# Mutations in a helical minibinder against a Planktothrix EF-hand protein

The starting design is a 64-residue minibinder that lays two helices against an EF-hand domain-containing protein from Planktothrix. Helix 1 sets aromatic and aliphatic side chains among the target's helices, while helix 2 adds nonpolar contacts and salt bridges.

Target sequence: MALTELQKRKFKVAFDSQDNDGSGVLTQKDFDALRAKMQAVFPVTKKLKALLENQWNALQSSIDSNKDGNVTIEEWYEYLDGIVHDEKRFEDYIQQTADSLLECLDTSKDKTISKAEYLKFSRAVGVEAGDANAAFEQLDKSGDGSISIDELKENIKDFYLTEDENAPGNWLFGKF

Starting binder sequence: NKKEYKKLFKSLFFLLLEIQYFKSLTKKKMKKEGITKETEKTLKDNIELAEIVKEVMKKLIKKQ

The predicted pose of the binder on its target:
Amino acid sequence: MALTELQKRKFKVAFDSQDNDGSGVLTQKDFDALRAKMQAVFPVTKKLKALLENQWNALQSSIDSNKDGNVTIEEWYEYLDGIVHDEKRFEDYIQQTADSLLECLDTSKDKTISKAEYLKFSRAVGVEAGDANAAFEQLDKSGDGSISIDELKENIKDFYLTEDENAPGNWLFGKF
Amino acid sequence: NKKEYKKLFKSLFFLLLEIQYFKSLTKKKMKKEGITKETEKTLKDNIELAEIVKEVMKKLIKKQ
Repeated sequence: MALTELQKRKFKVAFDSQDNDGSGVLTQKDFDALRAKMQAVFPVTKKLKALLENQWNALQSSIDSNKDGNVTIEEWYEYLDGIVHDEKRFEDYIQQTADSLLECLDTSKDKTISKAEYLKFSRAVGVEAGDANAAFEQLDKSGDGSISIDELKENIKDFYLTEDENAPGNWLFGKF
Repeated sequence: NKKEYKKLFKSLFFLLLEIQYFKSLTKKKMKKEGITKETEKTLKDNIELAEIVKEVMKKLIKKQ
């Protein structure tokens, strides 16, 4: 199974966000730059360097097919193609991702995302307020002003899987 | 600046997704081959990194 053009456009956003030093490929230096940016925002433990190096090594081992220490956009696409077609782990992974977002966003602890919480997430991601309002209205099918965890999971799945260019999940991380 | 915070947030979100995927692979390896000190450490490290990433993401959301 190959990625669609819509998927490639969305997944390029992910690649570009990981290219922290602007080199056009992913290397260990991008993870070092990420560490520095994290340390500027939040006091982090001395373990962070080692933890990020281990994460980079795991990524490199999985997708750097020519072992040159660089991960290209094409290797990135192949990696994500593998994730979206690993059906058993993909469902668990979507659940864990939704749980993590809920932990970050759900200050009321009722396992829903209020409109206010969704808009805070959207601002953090860089989604324009009008686009975020439109997306929320489509996801809030009951019209009660909140999104259930199941609706959040569908939005994340749409980001990865949808072929519908109009699905709200396409804009989970802003314009592409 | 706010543009840098938004880029960092996106980067952390995708890093979190990667961590969750590799955590799942480590658990599969433990099921198939048994628990070793190496796989146990890898799993612990994955969990710890995920927690750090989530804490930075929470901080960035508050700055909005």

All structures and effects on binding described here are computed predictions, not measurements. Each candidate is made from, and compared with, the best design so far. Residues belong to the binder unless marked as the target's.

Candidate 1. With E18->R/F22->E applied, predicted binding is roughly maintained. R18 forms hydrogen bonds to target Q55 and Y79, which E18 only grazes, but E22 gives up the phenyl ring's packing against target A58, L59 and S62. Gain and loss may cancel, and the starting design stays.

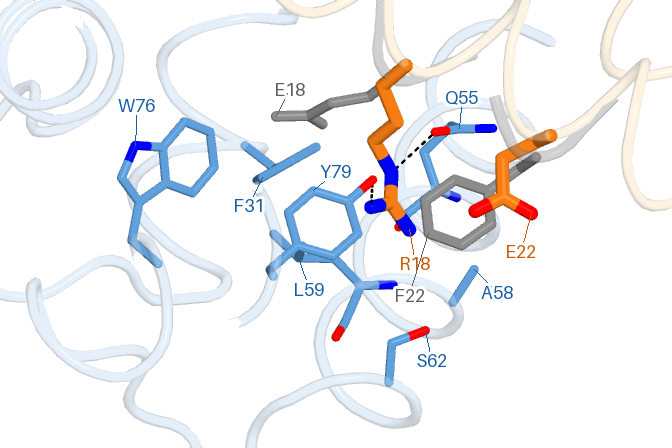
E18->R/F22->E near target Q55, L59 and Y79, with old side chains gray, new ones orange and target residues blue. Only one of the repeated predictions is pictured each time, with dashes for its possible hydrogen bonds; the text goes by what most predictions agree on, which may be fewer bonds.

Candidate 2. After K10->Y/F14->D, the predicted affinity is lower. Y10 loses the lysine's hydrogen bond to the backbone of target F173. D14 bonds to target Q18 but leaves target F159 and F173. A carboxylate in these nonpolar surroundings is plausibly costly, though either mutation could be responsible. Both are dropped.

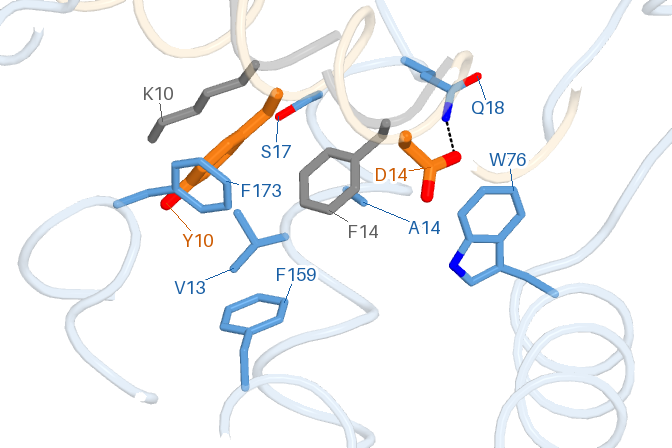
K10->Y/F14->D beside target A14, Q18, F159 and F173.

Candidate 3. The F9->S/K59->Q variant does essentially nothing to modelled binding and is set aside. S9 exchanges ring packing against target F121 for a hydrogen bond to the backbone of target A124, and Q59 reaches target F42. These contacts may compensate for the missing ring.

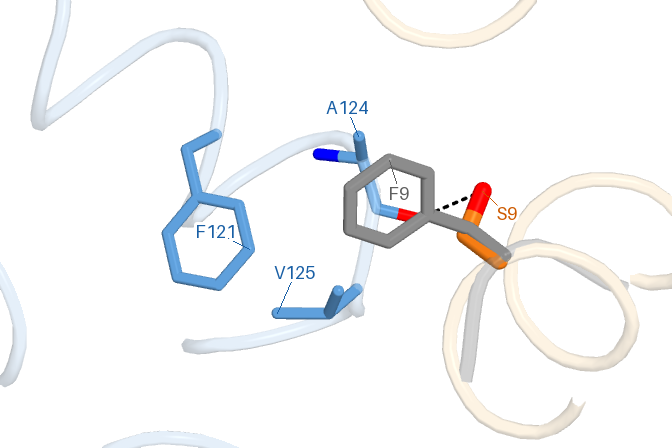
F9->S beside target F121, A124 and V125.

Candidate 4. With F13->W/K58->I applied, binding is expected to stay about the same. W13 retains the phenylalanine's contacts and adds target F121, while I58 stays against target C104 but forfeits the salt bridge to target E103. The exchange brings no clear advantage and is not adopted.

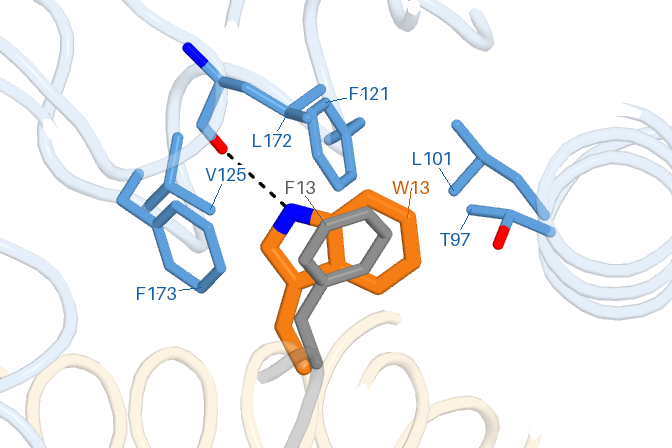
F13->W among target T97, L101, F121 and F173.

Candidate 5. After Q20->L/Y21->M, the computed affinity is higher. Where Q20 rests against target Q96, L20 also covers target Y93 and T97. M21 keeps target I83 and Y93, trades target Y79 for L80 and Y160, and bonds through its backbone to target R89. Aliphatic side chains seem to fit this largely nonpolar patch better, and the candidate becomes the best design so far.

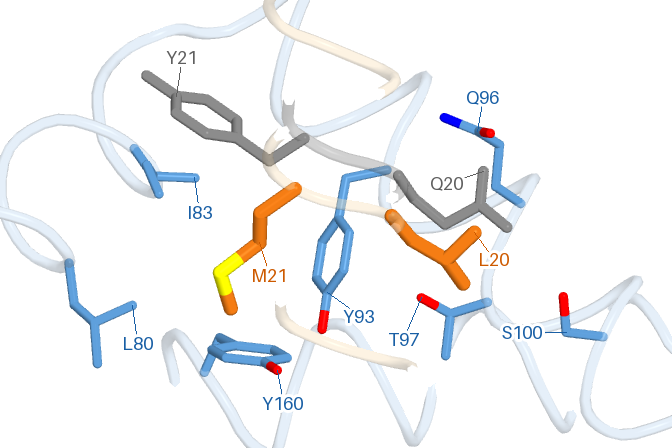
Q20->L/Y21->M among target L80, I83, Y93 and T97.

Candidate 6. The L20->Q/K28->M/E48->I variant reduces predicted binding and is discarded. The restored glutamine bonds to target S100 but leaves target T97. M28 and I48 remove salt bridges to target D86 and K47, respectively. Lost packing and lost charge pairing could both contribute.

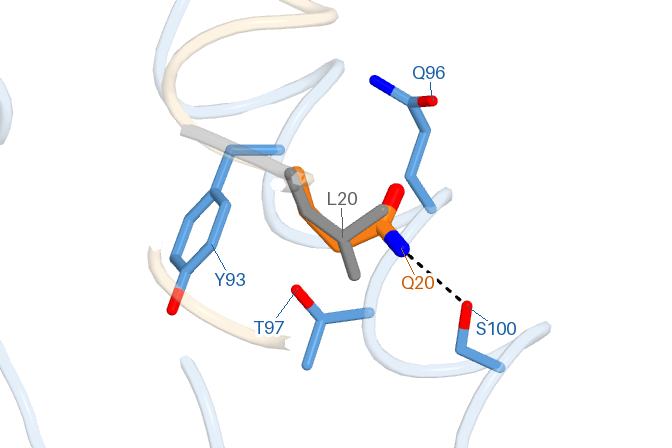
L20->Q beside target Y93, Q96, T97 and S100.

Candidate 7. With F22->M/I52->V applied, modelled binding is about unchanged. F22 spans target Q55, A58, L59, S62 and Y79, of which M22 keeps only A58, and the shorter V52 draws back from target T45. The contacts do not explain why this costs so little. Neither mutation is kept.

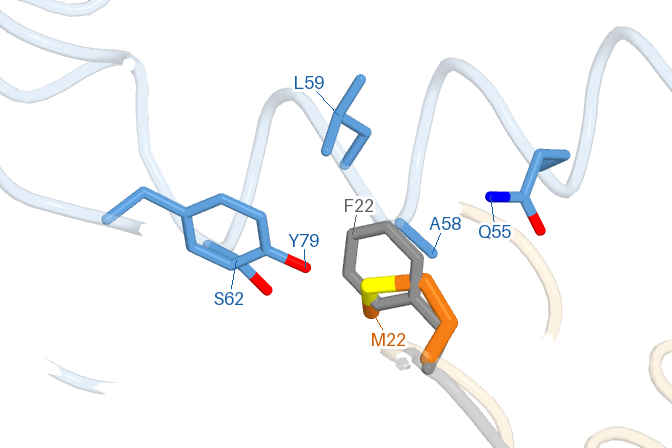
F22->M near target A58, L59, S62 and Y79.

Candidate 8. After E48->D/K58->L, the predicted affinity is much the same, and the candidate is set aside. D48 leaves target L51 but preserves the salt bridge to target K47. L58 touches target C104 without pairing with target E103, again suggesting that this bridge is dispensable.

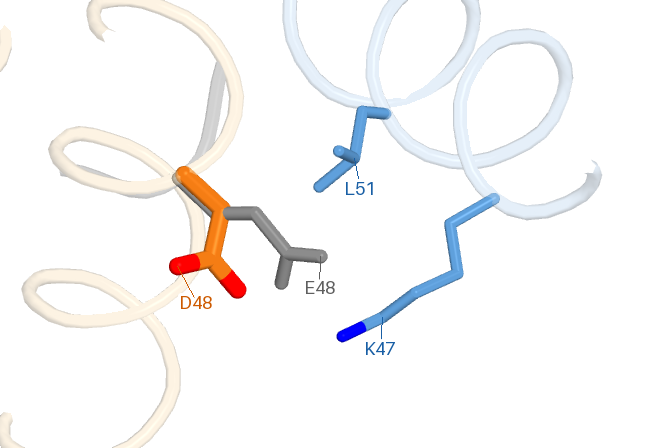
E48->D beside target K47 and L51.

Candidate 9. The S11->Q/F14->Y variant improves computed binding and becomes the best design so far. Q11 retains the serine's hydrogen bonds to target S17 and Q18, adds others to target N20 and K37, and lies against target L34. Y14 touches target V13 and A14, as F14 does. The longer reach of the amide is a plausible cause, but neither mutation is tested alone.

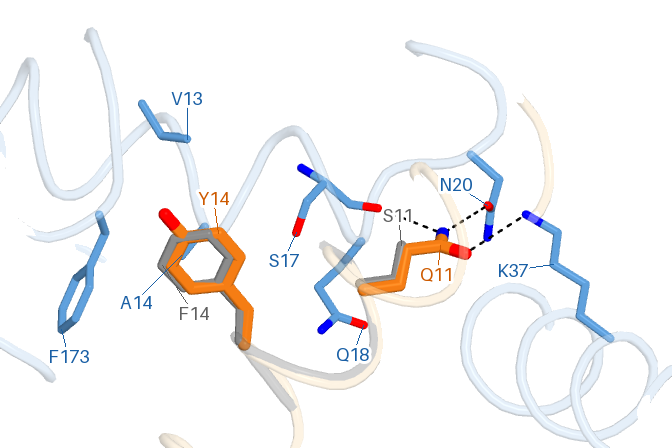
S11->Q/F14->Y near target V13, A14, N20 and K37.

Candidate 10. With E18->R/F22->E applied to this newer design, predicted binding is again maintained. E18 contacts target L59, whereas R18 also reaches target F31 and W76 and bonds to target Q18 and Q55. E22 replaces broad packing with hydrogen bonds to target S62 and Y79. The added bonds yield no net gain, and the pair is not kept.

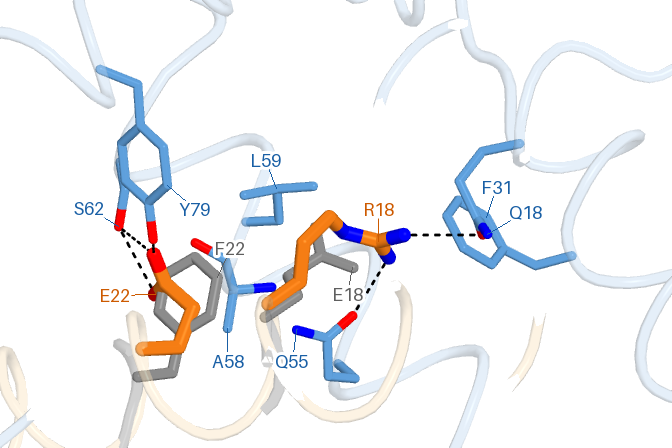
E18->R/F22->E among target Q18, Q55, S62 and Y79.

Candidate 11. After E18->Y/L60->Q, the modelled affinity is lower. Position 18 shifts from target L59 toward target A14, Q18 and W76, and nearby F22 also loses target L59. Q60 gives up the leucine's contact with target F42. The ring may disturb its neighbors, or the lost helix 2 packing may matter, and both mutations are dropped.

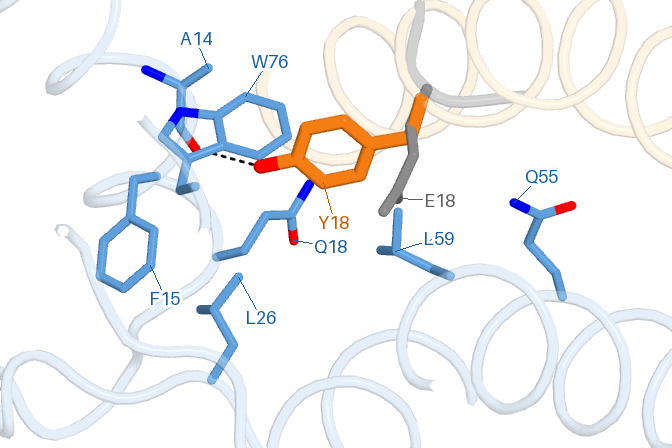
E18->Y near target A14, Q18, L59 and W76.

Candidate 12. The K23->I/K28->Q variant has little predicted effect on binding and is not adopted. I23 still touches target Q96 but cannot hydrogen-bond through its side chain, and Q28 loses the salt bridge to target D86. Neither lysine appears essential, although new bonds from S24 to target D92 and Y93 may compensate.

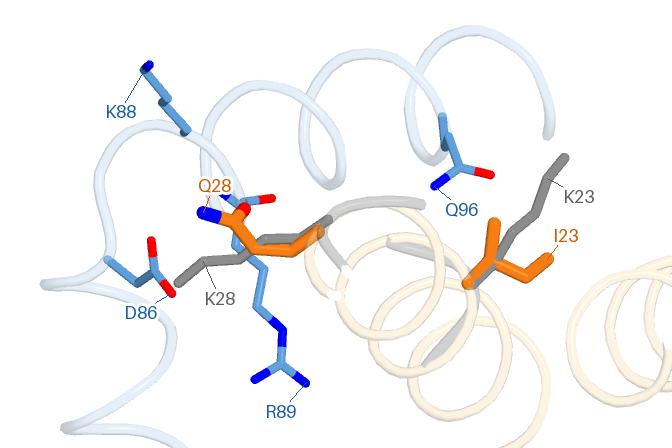
K23->I/K28->Q near target D86, R89 and Q96.

Candidate 13. With L8->Y/I19->F/S24->R applied, binding is predicted to fall sharply. The small S24 nestles against target R89, D92 and Y93, whereas R24 only brushes target R89 and loses the hydrogen bond to it. Y8 extends from target K37 to M38 and V41, and F19 stays on target Q55. Bulk and charge repulsion at position 24 are a likely but unproven cause. The candidate is discarded.

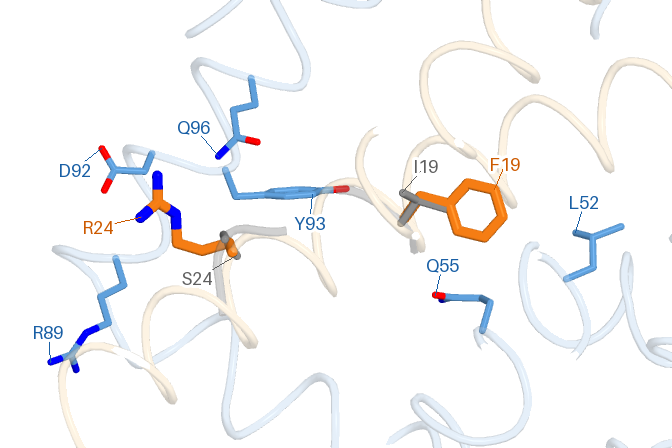
I19->F/S24->R near target Q55, R89, D92 and Y93.

Candidate 14. After K6->F/L17->M/M21->F, the computed affinity is much lower. F21 loses the methionine's contact with target L80 and its backbone bond to target R89. Both M17 and L20 leave target T97, while F6 adds target R123 and G126. A rigid ring at position 21 may shift helix 1, although the mutations cannot be separated. None is kept.

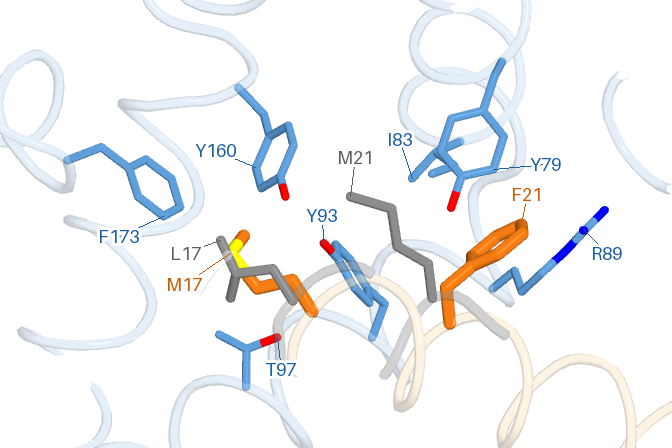
L17->M/M21->F among target I83, R89, Y93 and T97.

Candidate 15. The K10->E/E18->F/F22->L variant greatly reduces predicted binding and is rejected. E10 largely withdraws from target V125, F18 moves from target L59 to Q18 and W76, and L22 no longer reaches target S62. M21 and S24 also lose their bonds to target R89, suggesting a disturbance that spreads along the helix.

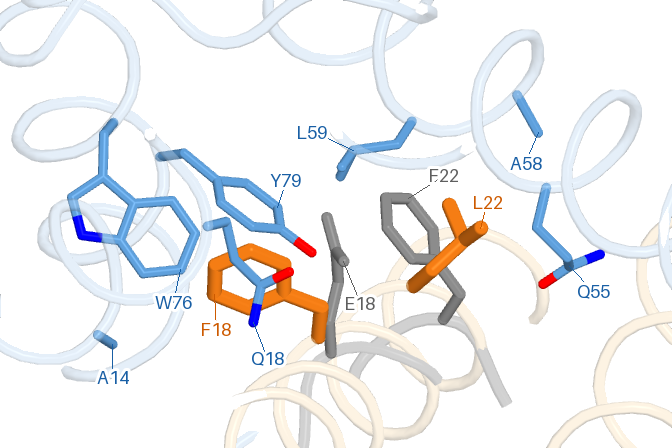
E18->F/F22->L near target Q18, L59, W76 and Y79.

Candidate 16. With F9->V/L25->H applied, binding is expected to hold about level. V9 loses target F121 but keeps target A124 and V125, and H25 rests on target R89 as the leucine does. Position 9 again seems to tolerate a smaller residue. The best design so far is unchanged.

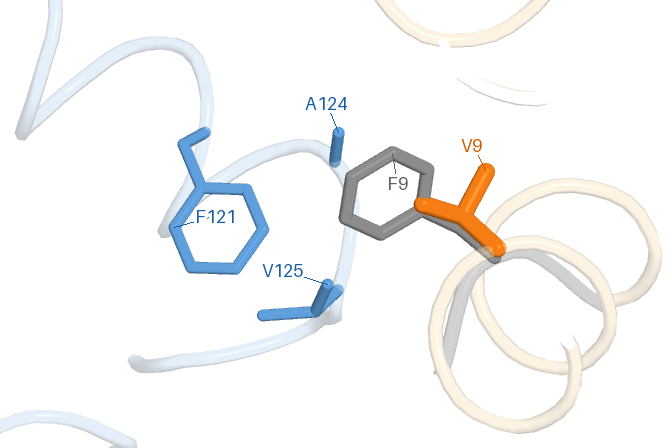
F9->V beside target F121, A124 and V125.

Candidate 17. After F22->E/K27->N/T39->N, the predicted affinity is higher, and the mutations are kept. E22 preserves packing against target A58 and L59 while hydrogen-bonding to target S62 and Y79. N27 replaces a salt bridge to target D92 with a hydrogen bond, and position 39 has no lasting target contact before or after. Alongside R18, E22 lacks this packing and brings no net gain, so its value may depend on its neighbors. The asparagines may also contribute.

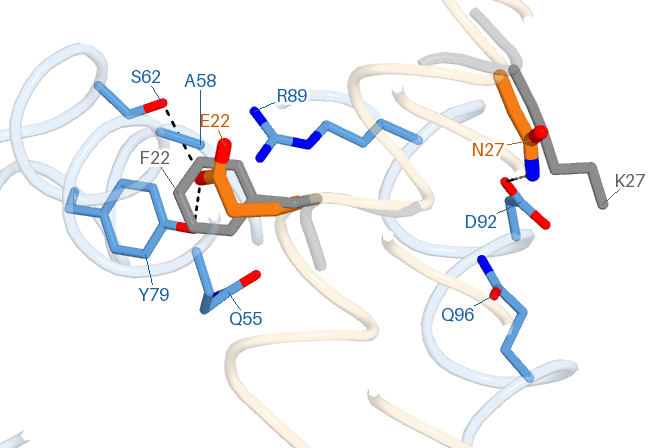
F22->E/K27->N near target A58, S62, Y79 and D92.

Candidate 17 is the best design overall, with predicted binding far better than that of the start. It carries S11->Q/F14->Y/Q20->L/Y21->M/F22->E/K27->N/T39->N.

Final binder sequence: NKKEYKKLFKQLFYLLLEILMEKSLTNKKMKKEGITKENEKTLKDNIELAEIVKEVMKKLIKKQ

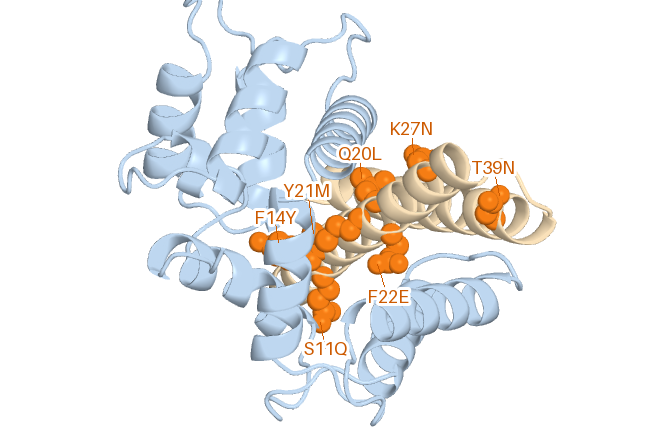
The final complex, with the target pale blue, the binder pale orange and side chains that differ from the start as orange spheres.

The predictions favor a helix 1 that combines nonpolar packing with well-placed hydrogen bonds. L12 and L15 cover the region around target L34, F13 meets target L101, F121 and F173, and aliphatic L20 and M21 fit around target Y93. Position 14 keeps an aromatic ring against target V13 and A14. The favored polar residues are glutamine at 11, reaching target N20 and K37, a small serine at 24 beside target R89, and glutamate at 22 when accompanied by E18, N27 and N39. Helix 2 supports these with L49 against target L51 and L52, V56 and L60 against target F42, and an acid at 48 paired with target K47.

Positions 9 and 58 tolerate the substitutions tried, without predicted gain. The changes to avoid, each seen only in combination with others, are aromatic rings at 18, aspartate at 14, phenylalanine at 21, arginine at 24 and replacement of K10. Overall, the predictions favor side chains matched to the local space and polarity over ones that simply add bulk.